Client: Which surface of the target does this minibinder cover?

Consultant: Mostly a beta sheet, with its adjoining loops and the edge of a helix, on the Na+-translocating membrane potential-generating system MpsC domain-containing protein. The structures, and every gain, loss or tie in binding, are computed rather than measured.

Client: Here is the target: MTKGQVEAQISEAISKFEFEHMGRGPERIRTIIFQDMIVIRIKGFLSVSEKSLSQTKEGVELVKRMRTALFENARDLLEETIKSVIDVDIISTYSDVSTRTGEKIIAIVADRDIEKTII

And the starting binder: MSEEEELERLFRIMSRYYRKNIRESRGRPGEERGYKELLEALERLRKIVKNYPPKEAINKLYLIFGPVILQ

Backbone model:
């Protein structure tokens, strides 16, 4: 498989994961592999109600706390999903949700250069 | 502006965003820790992108971090 095909397979797997475990599918997912890192952007992650709630400081905090808790509960399954596409171990996984744009970023650090495992 | 200067500018913008969020999340340890971890991942990425042509790295950063960069 090419690097672009692997990136697309990761995006597809994350989309299925989000639908099955978070209750809604995202609008668009982009995945880019940078050596030992995978960086994923999820567009359309927050619902209309979550964006509306994010109009206040208190609402932003509530949405971020909820999404952080949901991510932590699903962390192991997310990592298993990534490992089903690429043969690496995962050292760390980070995420951030933008309440301004309703997008999520996930950064994943693998135990080795992923691009070299694809060849 | 050269592509190398633009790449450095993008990392300054992204770093500023996460540092701001770290400061604003003081008193909320779980949230603060999350932002600190993302800043750490970003600094790792800053080193990694030096192994790519600057124009390619710039394009990829916009694809992923566009919402952060354009704020």
């Amino acid at each position: 498989m090419t690097k672009g095909q692997v990136e697309a397979q990761i995006s597809e797997a994350i989309s299925k994961f989000e639908f099955e475990h978070m209750g809604r599918g995202p609008e668009r997912i982009r995945t880019i592999i940078f050596q030992d890192m995978i960086v994923i952007r999820i567009k359309g992650f927050l619902s209309v109600s979550e964006k509306s709630l994010s109009q206040t400081k208190e609402g932003v905090e509530l949405v971020k706390r909820m999404r952080t808790a949901l991510f932590e509960n699903a962390r192991d399954l997310l990592e298993e999903t990534i490992k089903s596409v690429i043969d690496v171990d995962i050292i760390s996984t980070y995420s951030d949700v933008s309440t301004r744009t309703g997008e999520k970023i996930i950064a994943i650090v693998a135990d080795r250069d992923i691009e070299k495992t694809i060849i | 502006m050269s592509e190398e200067e633009e790449l450095e500018r993008l990392f300054r913008i992204m770093s500023r965003y996460y540092r701001k969020n770290i400061r604003e999340s003081r008193g909320r340890p779980g949230e603060e820790r999350g932002y600190k971890e993302l800043l750490e991942a970003l600094e790792r990425l800053r080193k990694i992108v030096k192994n790519y042509p600057p124009k390619e790295a710039i394009n990829k950063l916009y694809l992923i971090f566009g919402p952060v960069i354009l704020q």

What happens with R28->F + Y52->E?

Consultant: Both sit in binder loops. R28 touches target E61, while Y52 lies against target F34, Q35 and E115, hydrogen bonding to E115 and the Q35 backbone. Predicted binding is greatly reduced, and no reliable pose emerges. Glutamate may be repelled by target E115, but either edit could be responsible. The start remains the working design, which only an improvement replaces.

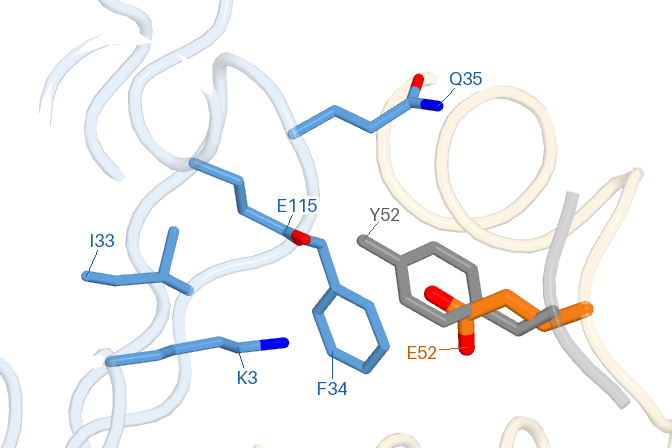
Y52->E overlaid on the earlier pose near target F34, Q35 and E115, with the old side chain gray, the new one orange and target residues blue. Each close-up shows one of several predicted models, with close polar atoms joined by dashes; some don't hold up in repeat predictions, and the text doesn't count them.

Client: What about G30->E + G34->S?

Consultant: Neither glycine, both in binder helix 2, has a steady target contact. The pair is predicted to be helpful and enters the working design. E30 grazes target T68, S34 hydrogen bonds to the target's S95 backbone, and binder Y35 gains a hydrogen bond to target D96. Replacing flexible glycines may also steady the helix, though neither edit can be credited alone.

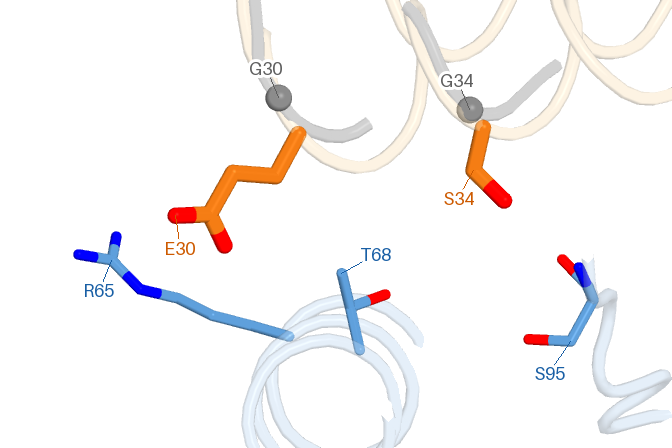
G30->E + G34->S with target R65, T68 and S95.

Client: And E37->Y + L45->M?

Consultant: Along the same helix, E37 rests on target Y94, and L45 on target F34 and M37. This is predicted to be very harmful, leaving the binder's placement uncertain. The bulkier ring or the longer methionine might fit the sheet poorly.

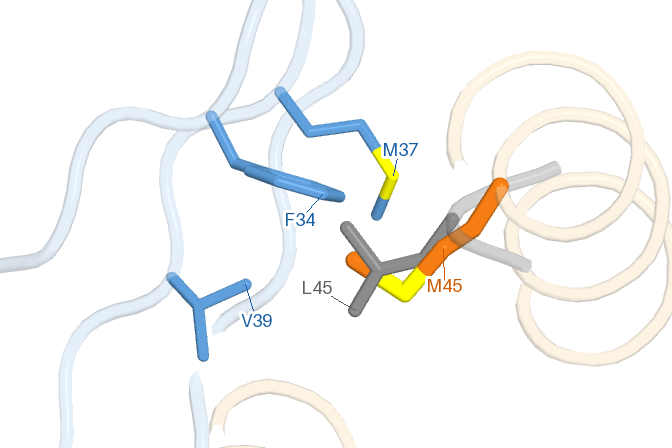
L45->M with target F34, M37 and V39.

Client: Does G66->A matter?

Consultant: This glycine in binder helix 3 makes no lasting contact. Predicted binding is essentially unchanged, so the working design keeps glycine. Alanine only brushes target R41, probably too lightly to count.

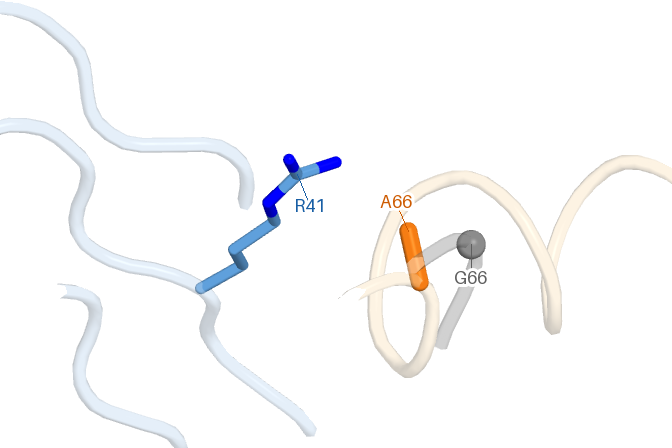
G66->A beside target R41.

Client: How does L45->K + I64->D fare?

Consultant: L45 covers target F34 and M37, and I64, in helix 3, meets target R30, I32, V39 and R41. The design has sharply reduced predicted binding and no dependable pose. Both edits put charges against a largely hydrophobic patch, where shedding their water is likely costly.

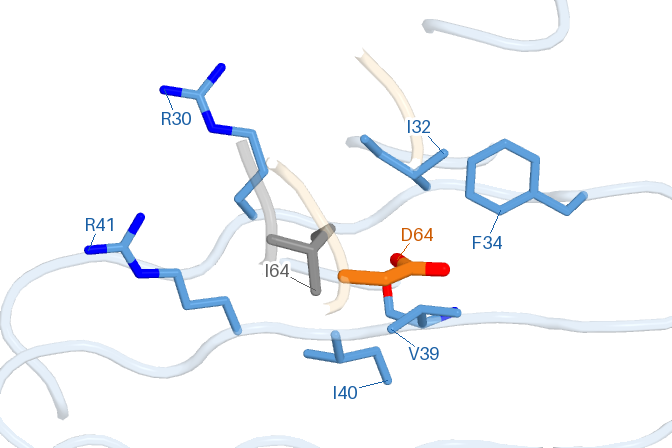
I64->D overlaid on the earlier pose near target R30, I32, V39 and R41.

Client: What does L38->M do?

Consultant: L38, in helix 2, contacts target Y94 and D96. Predicted binding is greatly improved, and M38 joins the working design. It keeps both contacts and adds target S95, while binder Y18 replaces Y35 in hydrogen bonding to target D96. The flexible, unbranched chain may settle more closely onto the strand.

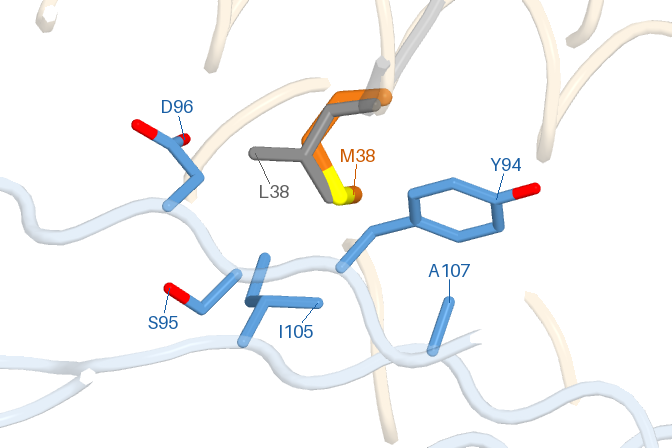
L38->M with target Y94, S95, D96 and I105.

Client: What about Y52->F?

Consultant: The binder's tyrosine sits on target F34 and Q35, with hydrogen bonds to the Q35 backbone and E115. Removing its hydroxyl is predicted to be very harmful. Phenylalanine retains only the F34 contact, suggesting that the polar bonds anchor this loop.

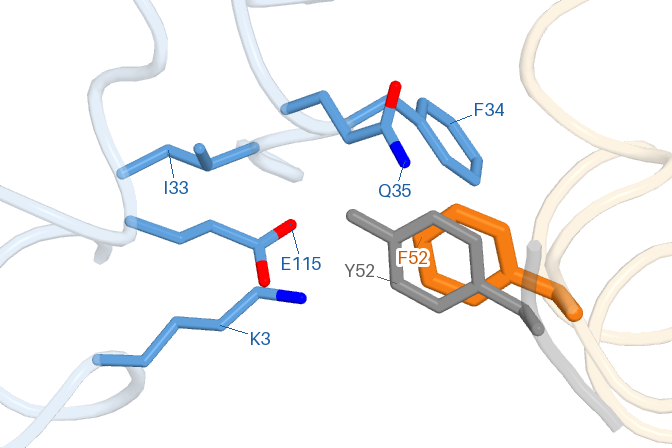
Y52->F with target F34, Q35 and E115.

Client: And Y52->L?

Consultant: This replaces the same tyrosine, with the same partners. Predicted binding is again much reduced. Leucine reaches only target F34, and binder M38 loses target Y94 amid other rearrangements. Hydrophobic contact alone seems insufficient here.

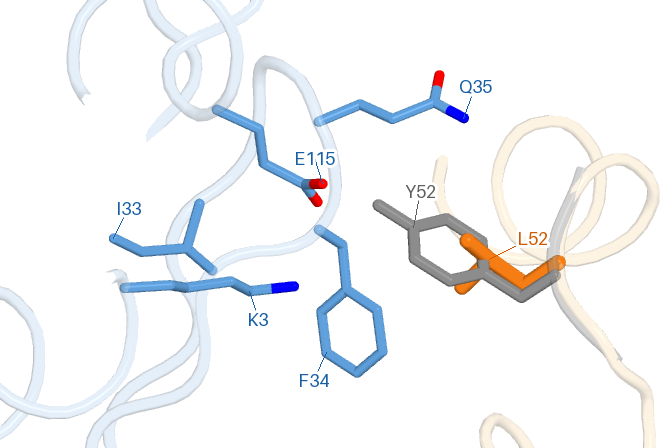
Y52->L with target F34, Q35 and E115.

Client: How about Y35->F?

Consultant: Binder Y35, in helix 2, now hydrogen bonds to target K64 and leans on target D96. The edit is predicted to be harmful. The ring still meets D96, so the lost bond to K64 is the likely cost.

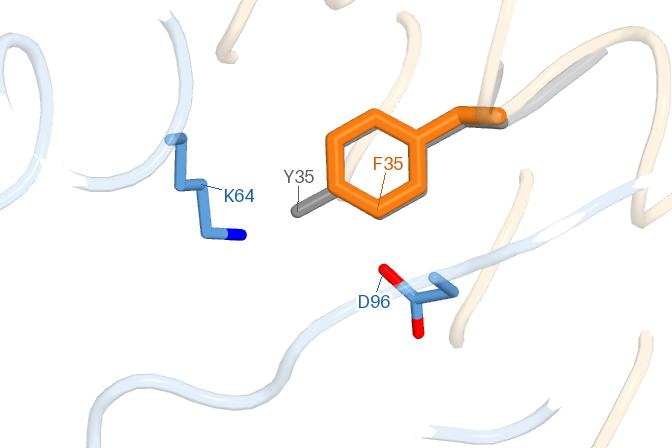
Y35->F with target K64 and D96.

Client: What comes of I64->L?

Consultant: Binder I64 touches target R30, I32, V39, I40 and R41. Predicted binding is improved, and the working design takes L64. Leucine contacts target I32, F34 and V39, so its different branching may suit that hydrophobic cluster. Distant contacts change too: binder E30 gains a backbone hydrogen bond to target E61, while binder R28 loses a salt bridge to it.

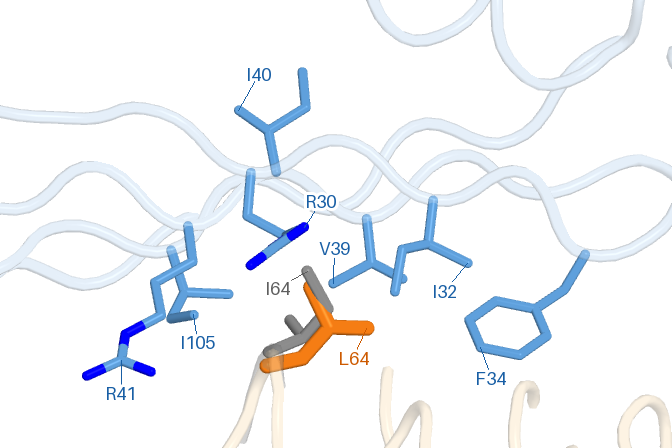
I64->L with target I32, F34, V39 and R41.

Client: And L63->I + G66->A?

Consultant: In helix 3, L63 lies on target R30 and I32, and its backbone hydrogen bonds to target R41; G66 has no steady partner. Together the edits reduce predicted binding. I63 keeps R30 and the bond but loses I32, while A66 skims R41. Since the alanine looked harmless earlier, isoleucine is the likelier cause.

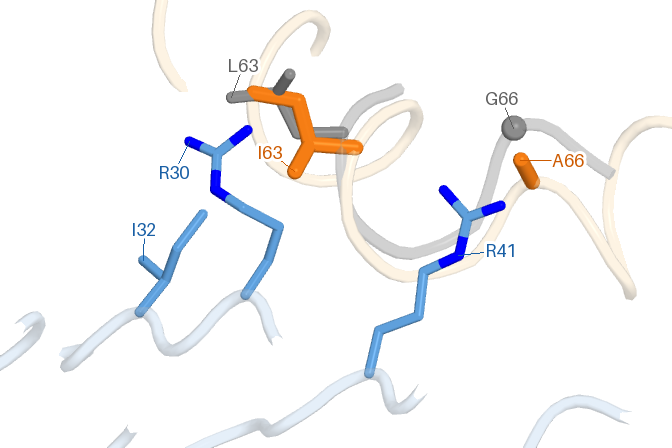
L63->I + G66->A with target R30, I32 and R41.

Client: What about S15->E?

Consultant: S15, in binder helix 1, does not steadily engage the target. The edit is predicted to be harmless, but is not carried forward. Glutamate finds no partner either, which probably explains the tie.

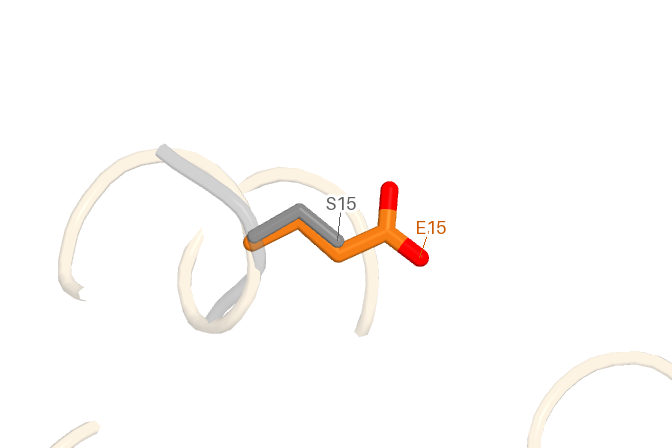
S15->E, with no target residue close enough to draw.

Client: How does E37->K turn out?

Consultant: Binder E37 rests on target Y94 and hydrogen bonds to the target's S95 backbone. With the charge reversed, predicted binding is reduced. Lysine keeps Y94 but loses the bond and sits near target R75, which may repel it.

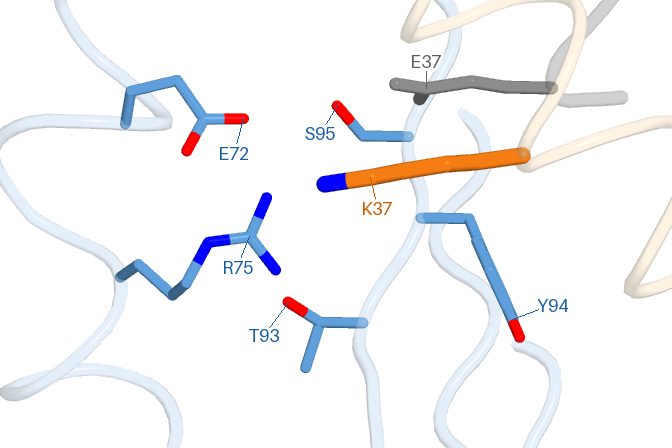
E37->K with target R75, Y94 and S95.

Client: And R28->A?

Consultant: The binder's loop arginine now lies against target K57 and E61, despite sharing the lysine's charge. Shortening it is predicted to be very harmful. Alanine holds no contact, the pose shifts, and binder E30 loses contacts with target E61, K64 and R65. The long side chain may brace this end of the binder against the target helix.

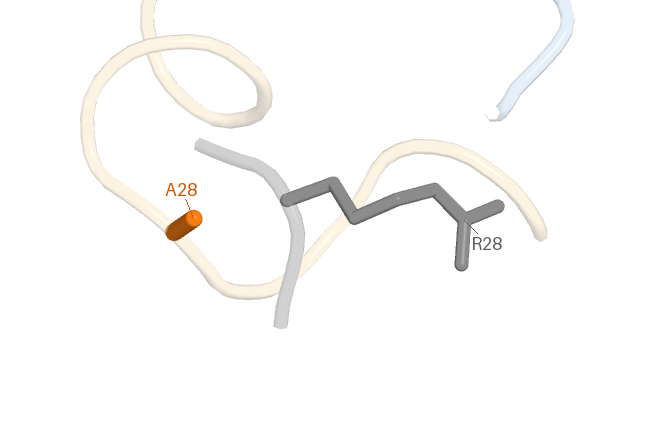
R28->A, with the old binder overlaid on the new pose and no target residue close enough to draw.

Client: What happens with E37->M + L64->Y?

Consultant: E37 engages target Y94 and the S95 backbone, and L64 sits among target I32, F34 and V39. Predicted binding is strongly reduced. The new methionine merely grazes target R75 and T93. The tyrosine loses F34 but adds target R30 and T31, hydrogen bonding to the latter's backbone. Either lost grip could outweigh that new bond.

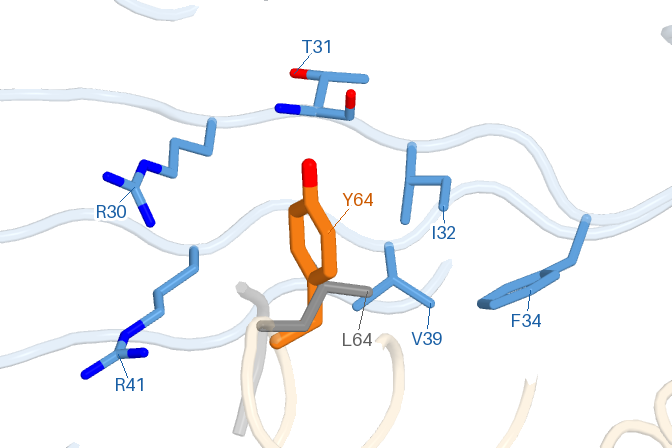
L64->Y with target R30, T31, I32, F34 and V39.

Client: What about P29->G + V49->R?

Consultant: At opposite ends of helix 2, P29 lightly touches target E61 and V49 meets target F34. The pair is predicted to be highly harmful, with no trustworthy placement. Arginine may be too large and polar beside F34, or glycine may loosen the start of the helix.

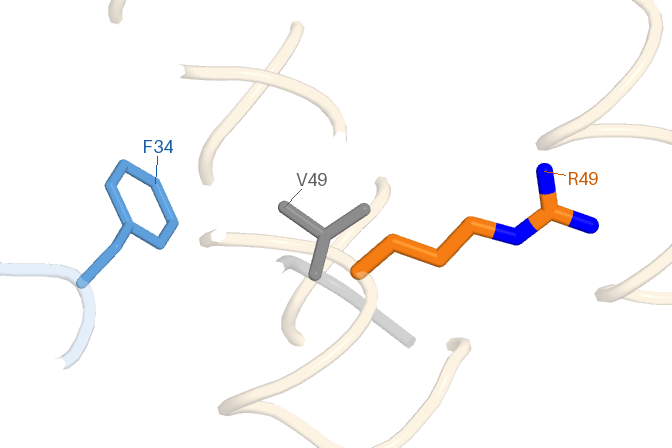
V49->R overlaid on the earlier pose beside target F34.

Client: And P67->V?

Consultant: P67, in helix 3, presses on target R41, and its backbone hydrogen bonds to target R100. Valine greatly reduces predicted binding. It touches target T101 instead, and binder E30 and E37 lose hydrogen bonds farther away. Proline's rigid ring may set a local shape that helps seat the whole binder.

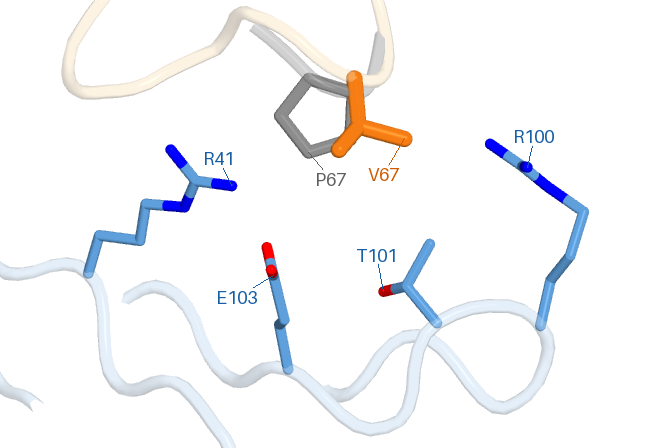
P67->V with target R41, R100 and T101.

Client: How does I48->A + Y52->N do?

Consultant: I48, in helix 2, covers target F34, Q35 and M37, next to where Y52 bonds to target Q35 and E115. This design's predicted binding is much reduced. Alanine keeps F34 and makes a backbone hydrogen bond to Q35, but loses M37; asparagine scarcely reaches F34. Both are probably too short to cover this patch, though their effects cannot be separated.

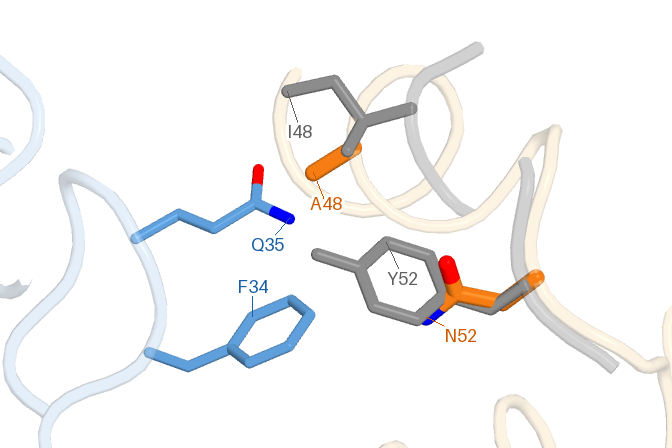
I48->A + Y52->N near target F34 and Q35, with the old binder overlaid on the new pose.

Client: What about R28->S?

Consultant: This again replaces the arginine lying against target K57 and E61. It is predicted to be very harmful, and no convincing pose is found. As with alanine, lost reach may be the reason, and a small polar group apparently cannot compensate.

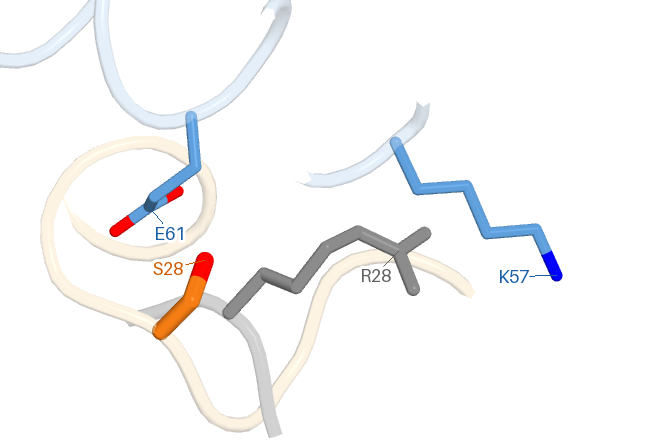
R28->S overlaid on the earlier pose near target K57 and E61.

Client: Which design is best overall?

Consultant: The one carrying G30->E + G34->S + L38->M + I64->L. Its predicted binding is greatly improved over the start, and its interface is modelled with confidence.

Its sequence is: MSEEEELERLFRIMSRYYRKNIRESRGRPEEERSYKEMLEALERLRKIVKNYPPKEAINKLYLLFGPVILQ

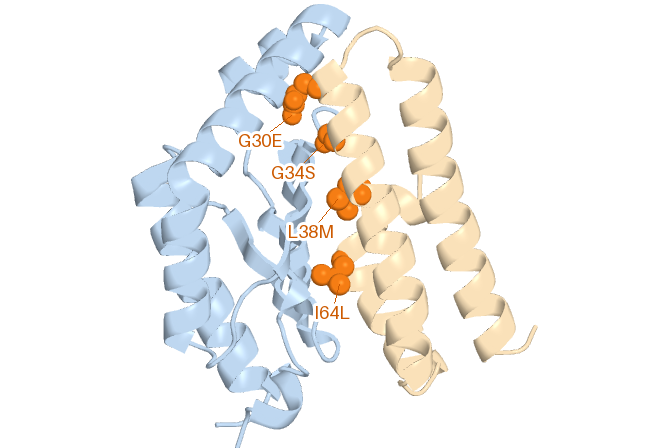
The final complex, with the target pale blue, the binder pale orange and side chains that differ from the start as orange spheres.

Client: So what does this target want from a binder?

Consultant: The predictions favor close hydrophobic cover over target I32, F34, M37 and V39, supplied by binder L45, I48, V49, L63 and L64. Shape seems to matter: leucine beats isoleucine at binder position 64, and methionine beats leucine at 38, ending up against target D96 and I105.

Around that core, they favor hydrogen bonding side chains: binder Y52 for target Q35 and E115, Y35 for target K64, E37 for the target's S95 backbone, and the pair E30 and S34 for target T68 and D96. They also favor keeping the binder's long R28 against the target helix and its P67 against target R41.

They disfavor removing the hydroxyl from binder Y35 or Y52, shortening R28, or placing a positive charge at 37. Charged or smaller side chains over the hydrophobic patch also look best avoided, though that evidence comes only from paired edits.